The target is a peptidase from Burkholderiaceae.

Target sequence: MSVRQLCAAVALILAAGLSNAQGGTSEARLSPAGFAGRWVVTDVVAYSTISAGIPEAKRILGQVLTISPKGIEFSNQNCTPHDGFLVSEVDSAAKLKELYDVYPPDVGLPARTTLLDSANCTAVFRMADNRIAFGWNGVMVRAMREK

Starting nanobody, numbered sequentially along the chain: EVQLQASGGGLVQAGGSLRLSCAASGRTISTYVMAWFRQAPGKEREFVTAIIGGTDSTSYTDSVKGRFTISRDNAKNTVYLEMNSLKPEDTAVYYCATREFSGSYYLDDEKAYDYWGQGTQVTVSS

Co-folded model of the target and the binder:
């Protein structure tokens, strides 16, 4: 069973519980929300258990991840999320271990963060400021918003 | 568009070996993630193994480690699954799948794969 199924179930439970008591709780959205824009890869921070390694890491430094409502573009590849985007708050350590089998100090995420998720594209972690972290062929990188 | 053709299945006794092939056409798959999934009767399709383009790094589900080996022949645009020490619980329809986009964080999530071959039946008798 995919860990993704468990995450979706948890999100639905929280939304259902809140909507019973309050009508103002935000739900999962199909749009990328505040992740939209262009993000320049600045550094490599970790490698997952299986990865394309250092050659891929060197190749992607300085490249631009473009996130828009229609999808994600990176490294001359395009991805349209099959089930749209999901934006949620996550425990950074748990999610990094779940998705990439890496530790939070290696990536530099805050204890809790906002995640942009899709099954067939990448997962994007929000860092404190104009920074994100994401994985590419098992190479974990940080990126800054292009100004 | 990529088309995948899985072949090489059959009937084999426990302890035996088979080699499956997944031939790709339409595009060169040398940089793609290639995976094998399997589905036993009455069960959900499950991940077996994948090979990452570029470095040919591999991942295996625990139940097949040490018995199965994935490999790629880029000249033939083909991926292989060598299955040794086969057990009755390996009986399933085996599917190859691929994706071009390298950003997906799951190797083992079937939703992360864009192109699927038709299955090939593997039956392991005791």
């Amino acid at each position: 069973m995919s860990v993704r199924q468990l995450c979706a179930a948890v999100a639905l439970i929280l939304a259902a519980g809140l909507s019973n008591a309050q009508g103002g709780t935000s739900e999962a959205r199909l749009s990328p929300a505040g992740f939209a824009g262009r993000w320049v890869v600045t550094d490599v921070v970790a490698y997952s258990t299986i990865s394309a390694g250092i050659p891929e890491a060197k190749r992607i430094l300085g490249q631009v991840l473009t996130i828009s409502p229609k999808g994600i573009e990176f490294s001359n590849q395009n991805c349209t999320p099959h089930d749209g985007f999901l934006v949620s708050e996550v425990d950074s350590a748990a999610k990094l271990k779940e998705l990439y089998d890496v530790y939070p100090p290696d990536v530099g995420l805050p204890a809790r963060t906002t995640l942009l998720d899709s099954a067939n594209c990448t997962a994007v972690f929000r860092m404190a400021d104009n920074r994100i972290a994401f994985g590419w062929n098992g190479v974990m990188v940080r990126a800054m918003r292009e100004k | 568009e990529v088309q995948l053709q899985a072949s090489g299945g059959g009937l084999v006794q426990a302890g035996g070996s088979l080699r499956l092939s997944c031939a790709a056409s339409g595009r060169t798959i040398s940089t793609y993630v290639m995976a094998w999934f399997r589905q036993a009767p009455g069960k959900e399709r499950e991940f077996v193994t994948a090979i990452i383009g570029g470095t040919d790094s591999t991942s295996y589900t625990d139940s097949v480690k040490g018995r199965f080996t994935i490999s790629r022949d880029n000249a033939k645009n083909t991926v292989y699954l060598e299955m040794n020490s086969l057990k009755p619980e390996d009986t399933a329809v085996y599917y190859c799948a691929t994706r071009e986009f390298s950003g997906s964080y799951y190797l083992d999530d079937e939703k992360a794969y864009d192109y699927w071959g038709q299955g090939t039946q593997v039956t392991v008798s005791s």

All structures and binding outcomes here come from computation, not from experiment.

What does S102D do to the binder? In CDR3, S102 hydrogen-bonds with target Q77 and N137 and rests on W136.

Prediction: The mutant is predicted to bind worse and has no reliable pose. A charge may be hard to accommodate in this setting. The starting design remains the baseline, the best design so far, on which each mutant is built.

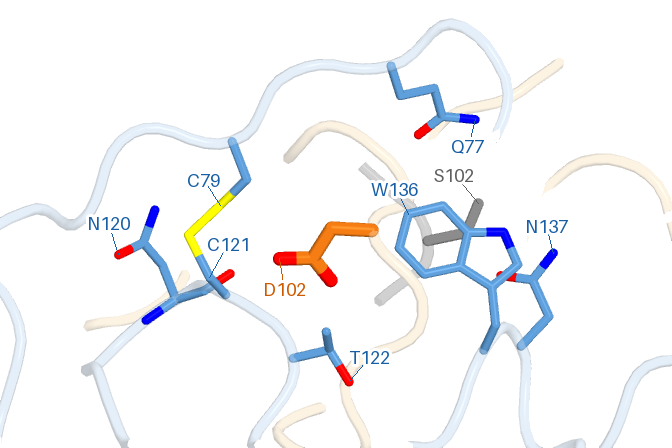
S102D near target Q77, W136 and N137, with the old side chain gray, the new one orange and target residues blue. In every panel, a dashed line is a polar contact in that particular model; the text goes by what most predictions agree on, which may be fewer bonds.

What about R99G with D109S, both in CDR3? R99 has no stable partner, and D109 only grazes target A119.

Prediction: This pair is predicted to bind much better and becomes the baseline. Neither new residue holds the target, but the pose shifts: binder Y32, F47 and I52 gain packing on target Q77, I50 and A52, respectively. The benefit may be indirect, through loop shape.

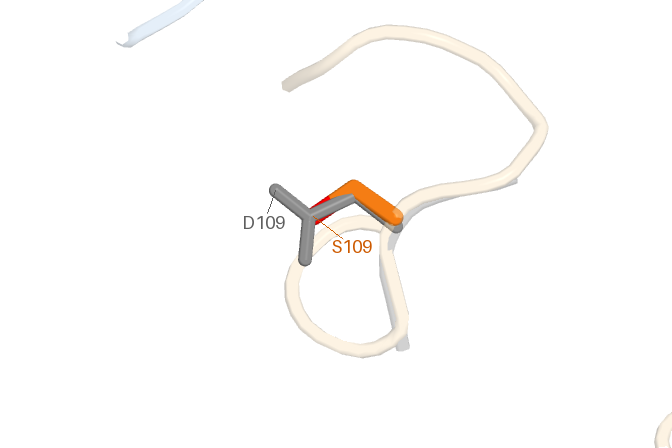
D109S, with the old binder laid onto the new pose and no target residue near enough to draw.

How does CDR1 respond to T31L and Y32G? The T31 backbone hydrogen-bonds to target Q77, and Y32 packs against it.

Prediction: The substitutions are expected to hurt, so the baseline stays. Both contacts fade, along with some CDR3 hydrogen bonds, suggesting that CDR1 helps steady its neighbor.

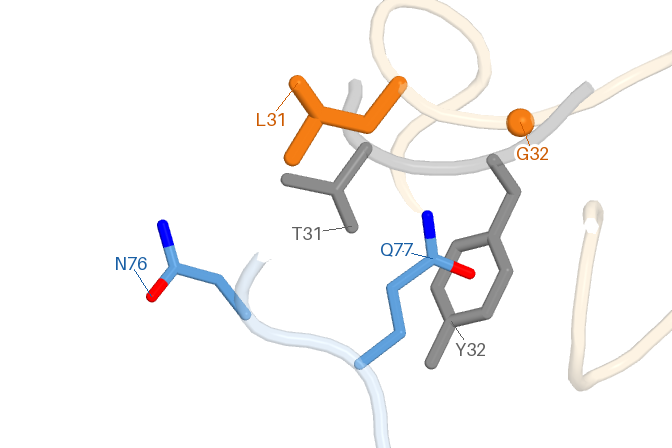
T31L and Y32G beside target N76 and Q77.

What happens with S104R? This CDR3 serine hydrogen-bonds to the backbone of target N120.

Prediction: S104R is predicted to strengthen binding and is carried forward. The arginine packs on target L99, N120 and C121 and forms a salt bridge with D117. Its reach and positive charge probably both contribute.

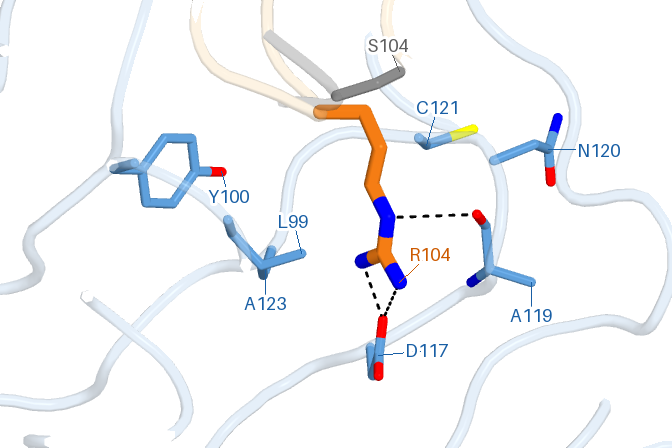
S104R among target L99, D117, N120 and C121.

Now, what of G53D, S59E and F101L? In CDR2, G53 skims target E56 and R59, and S59 hydrogen-bonds to the S51 backbone. In CDR3, F101 fills a pocket including target I72, C79, C121 and W136.

Prediction: The mutant is a much poorer predicted binder and is dropped. L101 touches only target N137, D53 has no steady partner, and E59 merely packs on I50 and S51. The emptied pocket is a plausible cause, though not an isolated one.

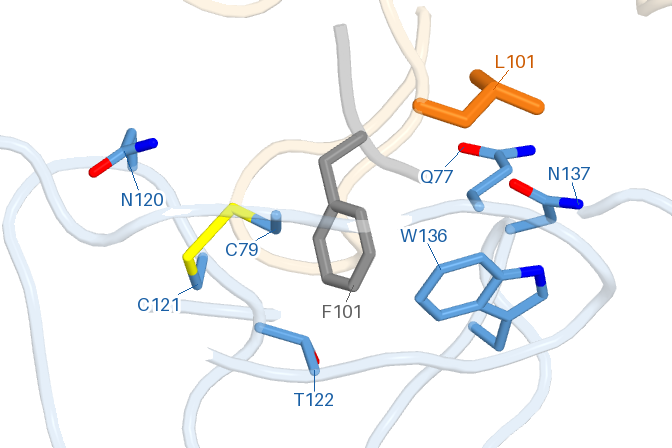
F101L with target Q77, C79, C121 and W136.

How do T55N and S102F fare? CDR2's T55 leans on target R59, while S102 hydrogen-bonds to Q77 and N137.

Prediction: Together they are predicted to weaken binding, and neither is kept. N55 barely reaches the target, and F102 retains only the backbone bond with N137. A ring cannot replace the serine's side-chain hydrogen bonds, which may explain the loss.

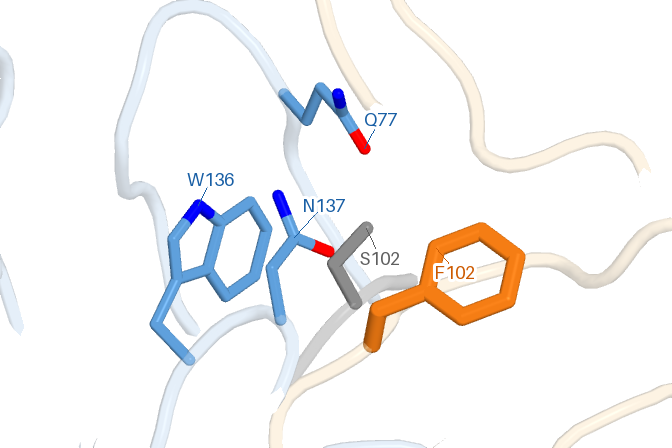
S102F beside target Q77, W136 and N137.

What follows from L107F? This CDR3 leucine lies against target I50, S51 and N137.

Prediction: Much worse binding is predicted, so leucine stays. Phenylalanine keeps the same partners, but binder F101 loses target I72, N78 and C121. The larger ring seems to unseat another part of the loop.

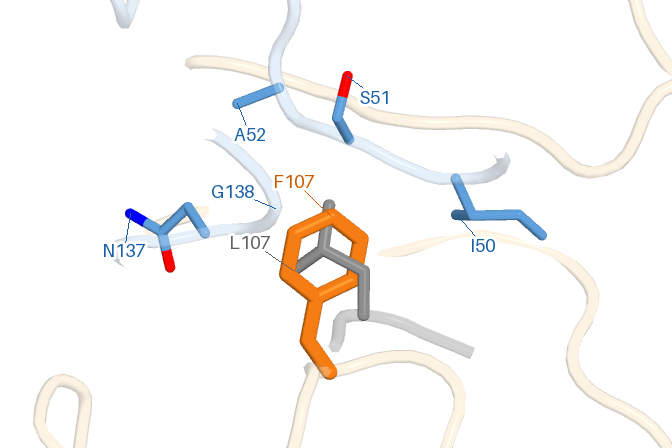
L107F against target I50, S51 and N137.

What if G53A accompanies R104L? G53 lightly touches target E56 and R59, and R104 holds the salt bridge to D117.

Prediction: This combination is expected to hurt greatly and is discarded. The pose shifts, and both new residues only brush the target. Leucine cannot pair with D117, a likely cost, though the alanine may also matter.

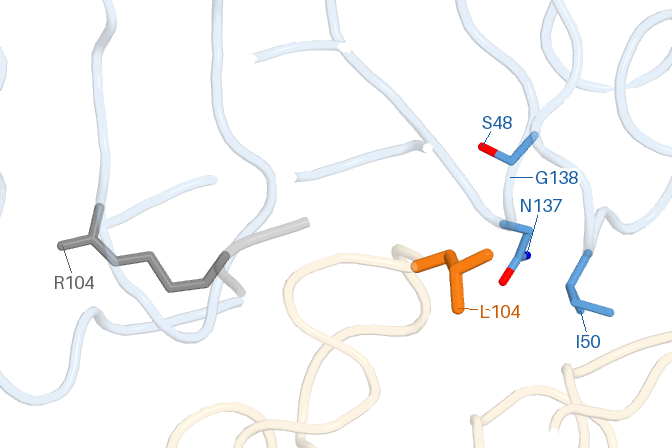
R104L near target S48, I50 and N137, with the old binder laid onto the new pose.

And S57G, E100P and R104A together? CDR2's S57 grazes target A52, P55 and E56, CDR3's E100 grazes Q77, and R104 pairs with D117.

Prediction: The mutant is predicted to bind much worse, leaving the baseline unchanged. No dependable pose emerges. Removing the arginine's charge or constraining CDR3 with proline could each be responsible.

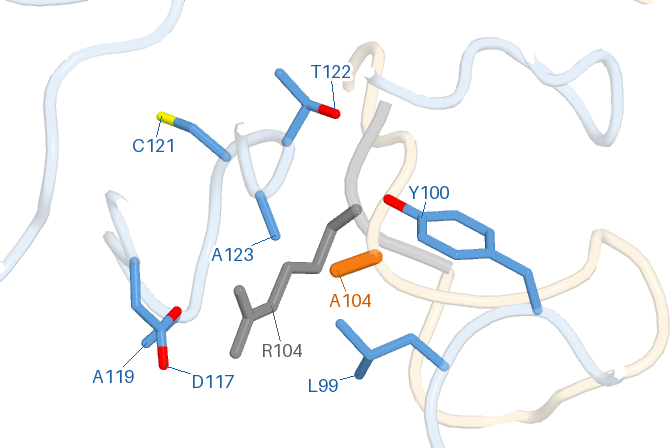
R104A near target L99, D117 and C121.

Do I52L and D108E make a difference? CDR2's I52 packs on target A52 and N137, and CDR3's D108 on I50.

Prediction: They give a far poorer predicted binder and are set aside. L52 keeps N137 and E108 keeps I50, yet binder F101 loses target I72 and N78. Even conservative substitutions can apparently disturb contacts elsewhere.

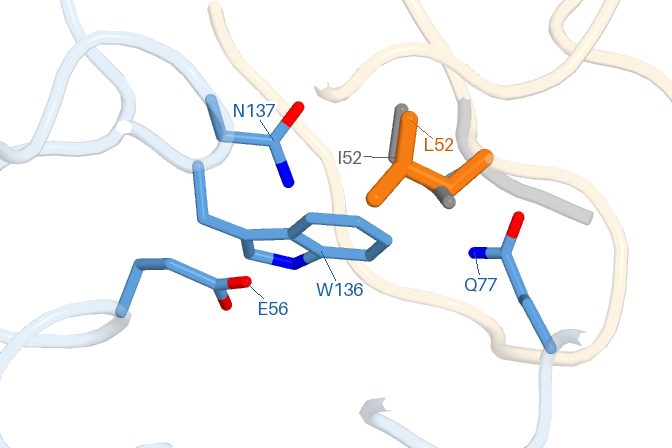
I52L near target E56, W136 and N137, with the old binder laid onto the new pose.

What about I52T with S102D? I52 touches target A52 and N137, while S102 bonds to Q77 and N137 and sits on W136.

Prediction: The pair is predicted to bind better and becomes the baseline. T52 packs on target N137. D102 keeps the Q77 bonds and the backbone bond to N137, and adds packing on Q77. S102D was predicted to hurt in the starting design, so its effect may depend on context, or I52T may outweigh it.

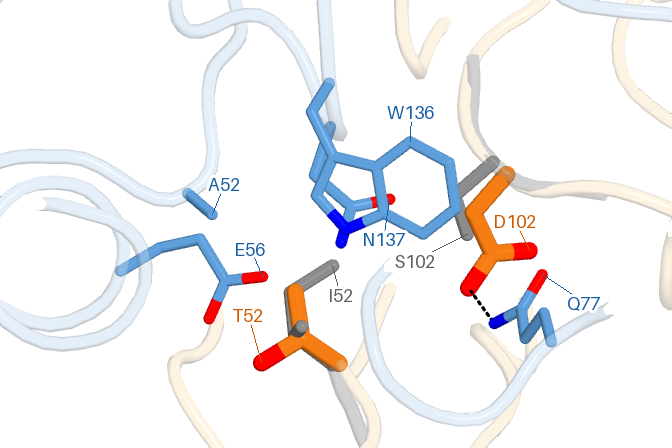
S102D and I52T with target A52, Q77, W136 and N137.

Where do V33T, T55S and F101W lead? CDR1's V33 barely meets target N137, T55 bonds to E56 and rests on R59, and F101 occupies the pocket.

Prediction: These substitutions are expected to help, and all are carried forward. T33 hydrogen-bonds to target N137, and S55 keeps E56 while packing on P55. W101 adds L65, E73 and F74 to the phenylalanine's partners. Fuller pocket filling and the new polar contact may share the credit.

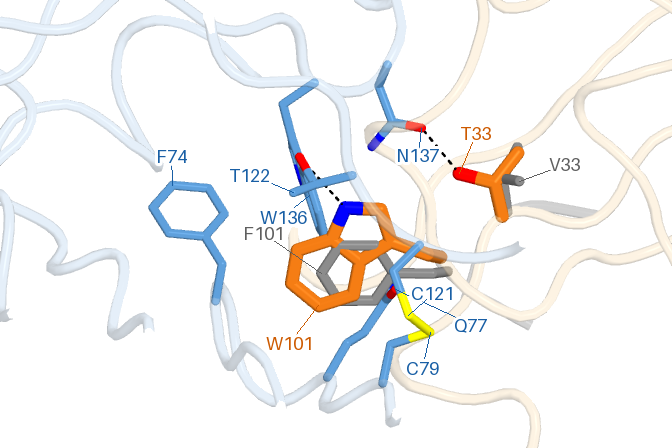
F101W and V33T with target F74, C121, W136 and N137.

What does L107S do? The leucine still packs on target I50, S51 and N137.

Prediction: L107S is predicted to weaken binding sharply and is not kept. Serine hardly touches I50 and S51. Taken with L107F, this suggests that the site suits a medium-sized hydrophobic side chain.

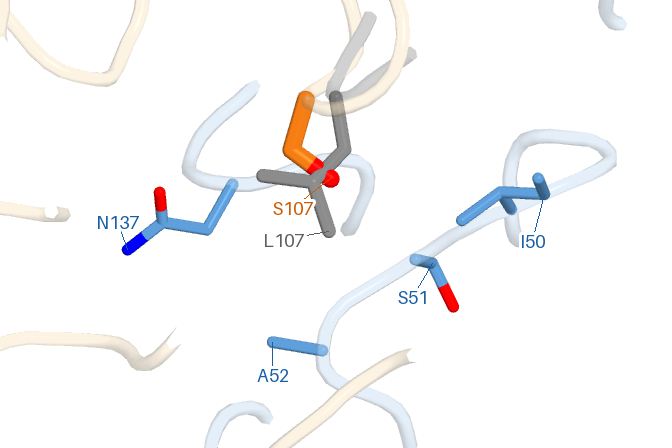
L107S beside target I50, S51 and N137.

How about T52K, G54Y and Y105A? In CDR2, T52 packs on target N137 and G54 skims R59, while CDR3's Y105 rests on L99.

Prediction: Binding is predicted to be much worse, and the baseline holds. K52 gains a salt bridge with target E56, and Y54 a hydrogen bond with N76. However, the lysine sits near positively charged R59, A105 barely reaches L99, and binder S55 and S57 lose hydrogen bonds. These costs presumably outweigh the gains.

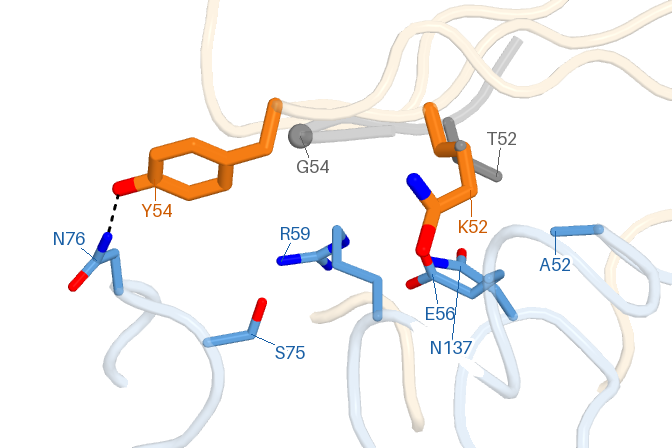
T52K and G54Y near target E56, R59 and N76.

What comes of S57F and R104N? S57 hydrogen-bonds to the backbone of target A52. R104 pairs with D117, bonds to the S118 backbone and packs on C121 and T122.

Prediction: The result is a much poorer predicted binder, so both are dropped. F57 only packs on target S51 and A52, and N104 only on T122. The lost polar contacts probably matter, although R104 is never replaced alone.

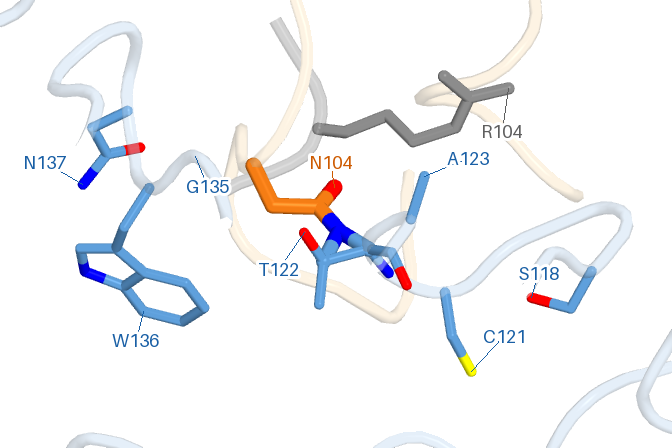
R104N near target S118, C121 and T122.

How do T31S, D102H and G103F play out? T31 touches target N76 and Q77, D102 bonds to Q77 and N137, and the backbone of CDR3's G103 bonds to Y100.

Prediction: The trio is expected to hurt badly and is not adopted. Without a trustworthy pose, the cause is uncertain, but adjacent rings may crowd this stretch of CDR3.

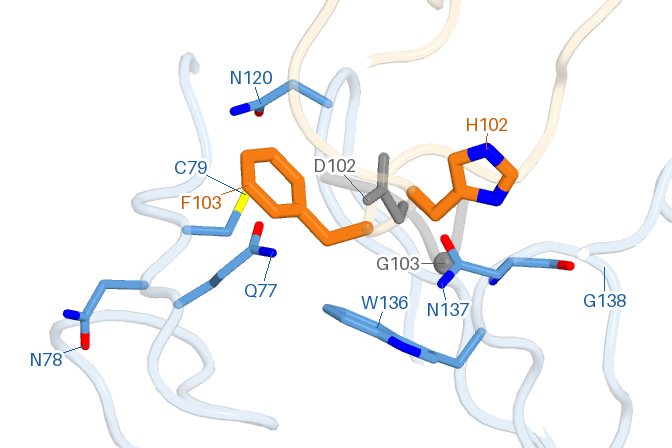
D102H and G103F near target Q77, W136 and N137.

What about T31M with W101L? T31 packs on target N76 and bonds to Q77 through its backbone, while W101 fills the pocket.

Prediction: This mutant is predicted to bind far worse, and the baseline stands. M31 preserves the threonine's contacts, but L101 touches only target Q77. As in the earlier leucine mutant at 101, the vacated pocket is the likely problem.

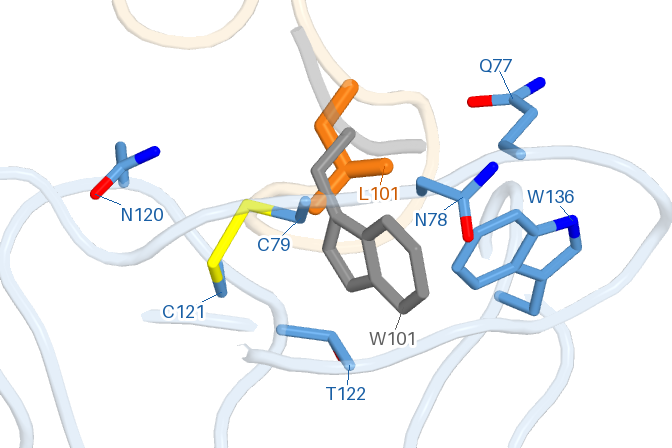
W101L with target Q77, C79, C121 and W136.

The best design overall carries V33T, I52T, T55S, R99G, F101W, S102D, S104R and D109S. It has a confidently modelled interface and is predicted to bind much better than the start.

Final sequence: EVQLQASGGGLVQAGGSLRLSCAASGRTISTYTMAWFRQAPGKEREFVTAITGGSDSTSYTDSVKGRFTISRDNAKNTVYLEMNSLKPEDTAVYYCATGEWDGRYYLDSEKAYDYWGQGTQVTVSS

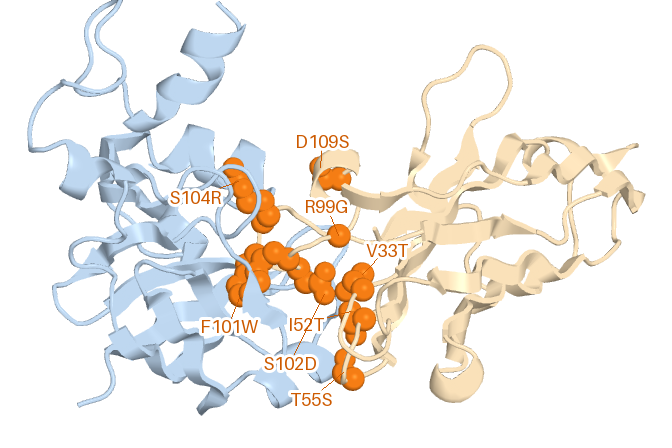
The final complex, with the target pale blue, the binder pale orange and side chains that differ from the start as orange spheres.

What does this target want from a binder? The predictions favor an interface led by CDR3: a large aromatic at 101 in the pocket around target I72, F74, C121 and W136, a small polar residue at 102 bonding to Q77, arginine at 104 reaching D117, and leucine at 107 against I50 and S51. In support, they favor small hydroxyl-bearing residues at binder 33, 52, 55, 57 and 59, and tyrosines at 32, 105 and 106 resting on target Q77 or L99. Binder G99 and S109 are favored as a pair despite making no steady contact.

The predictions argue against leucine at 101, rings at 102 or 103, loss of the arginine at 104, and either phenylalanine or serine at 107. Only the warning at 107 rests on single substitutions, so the others are less certain.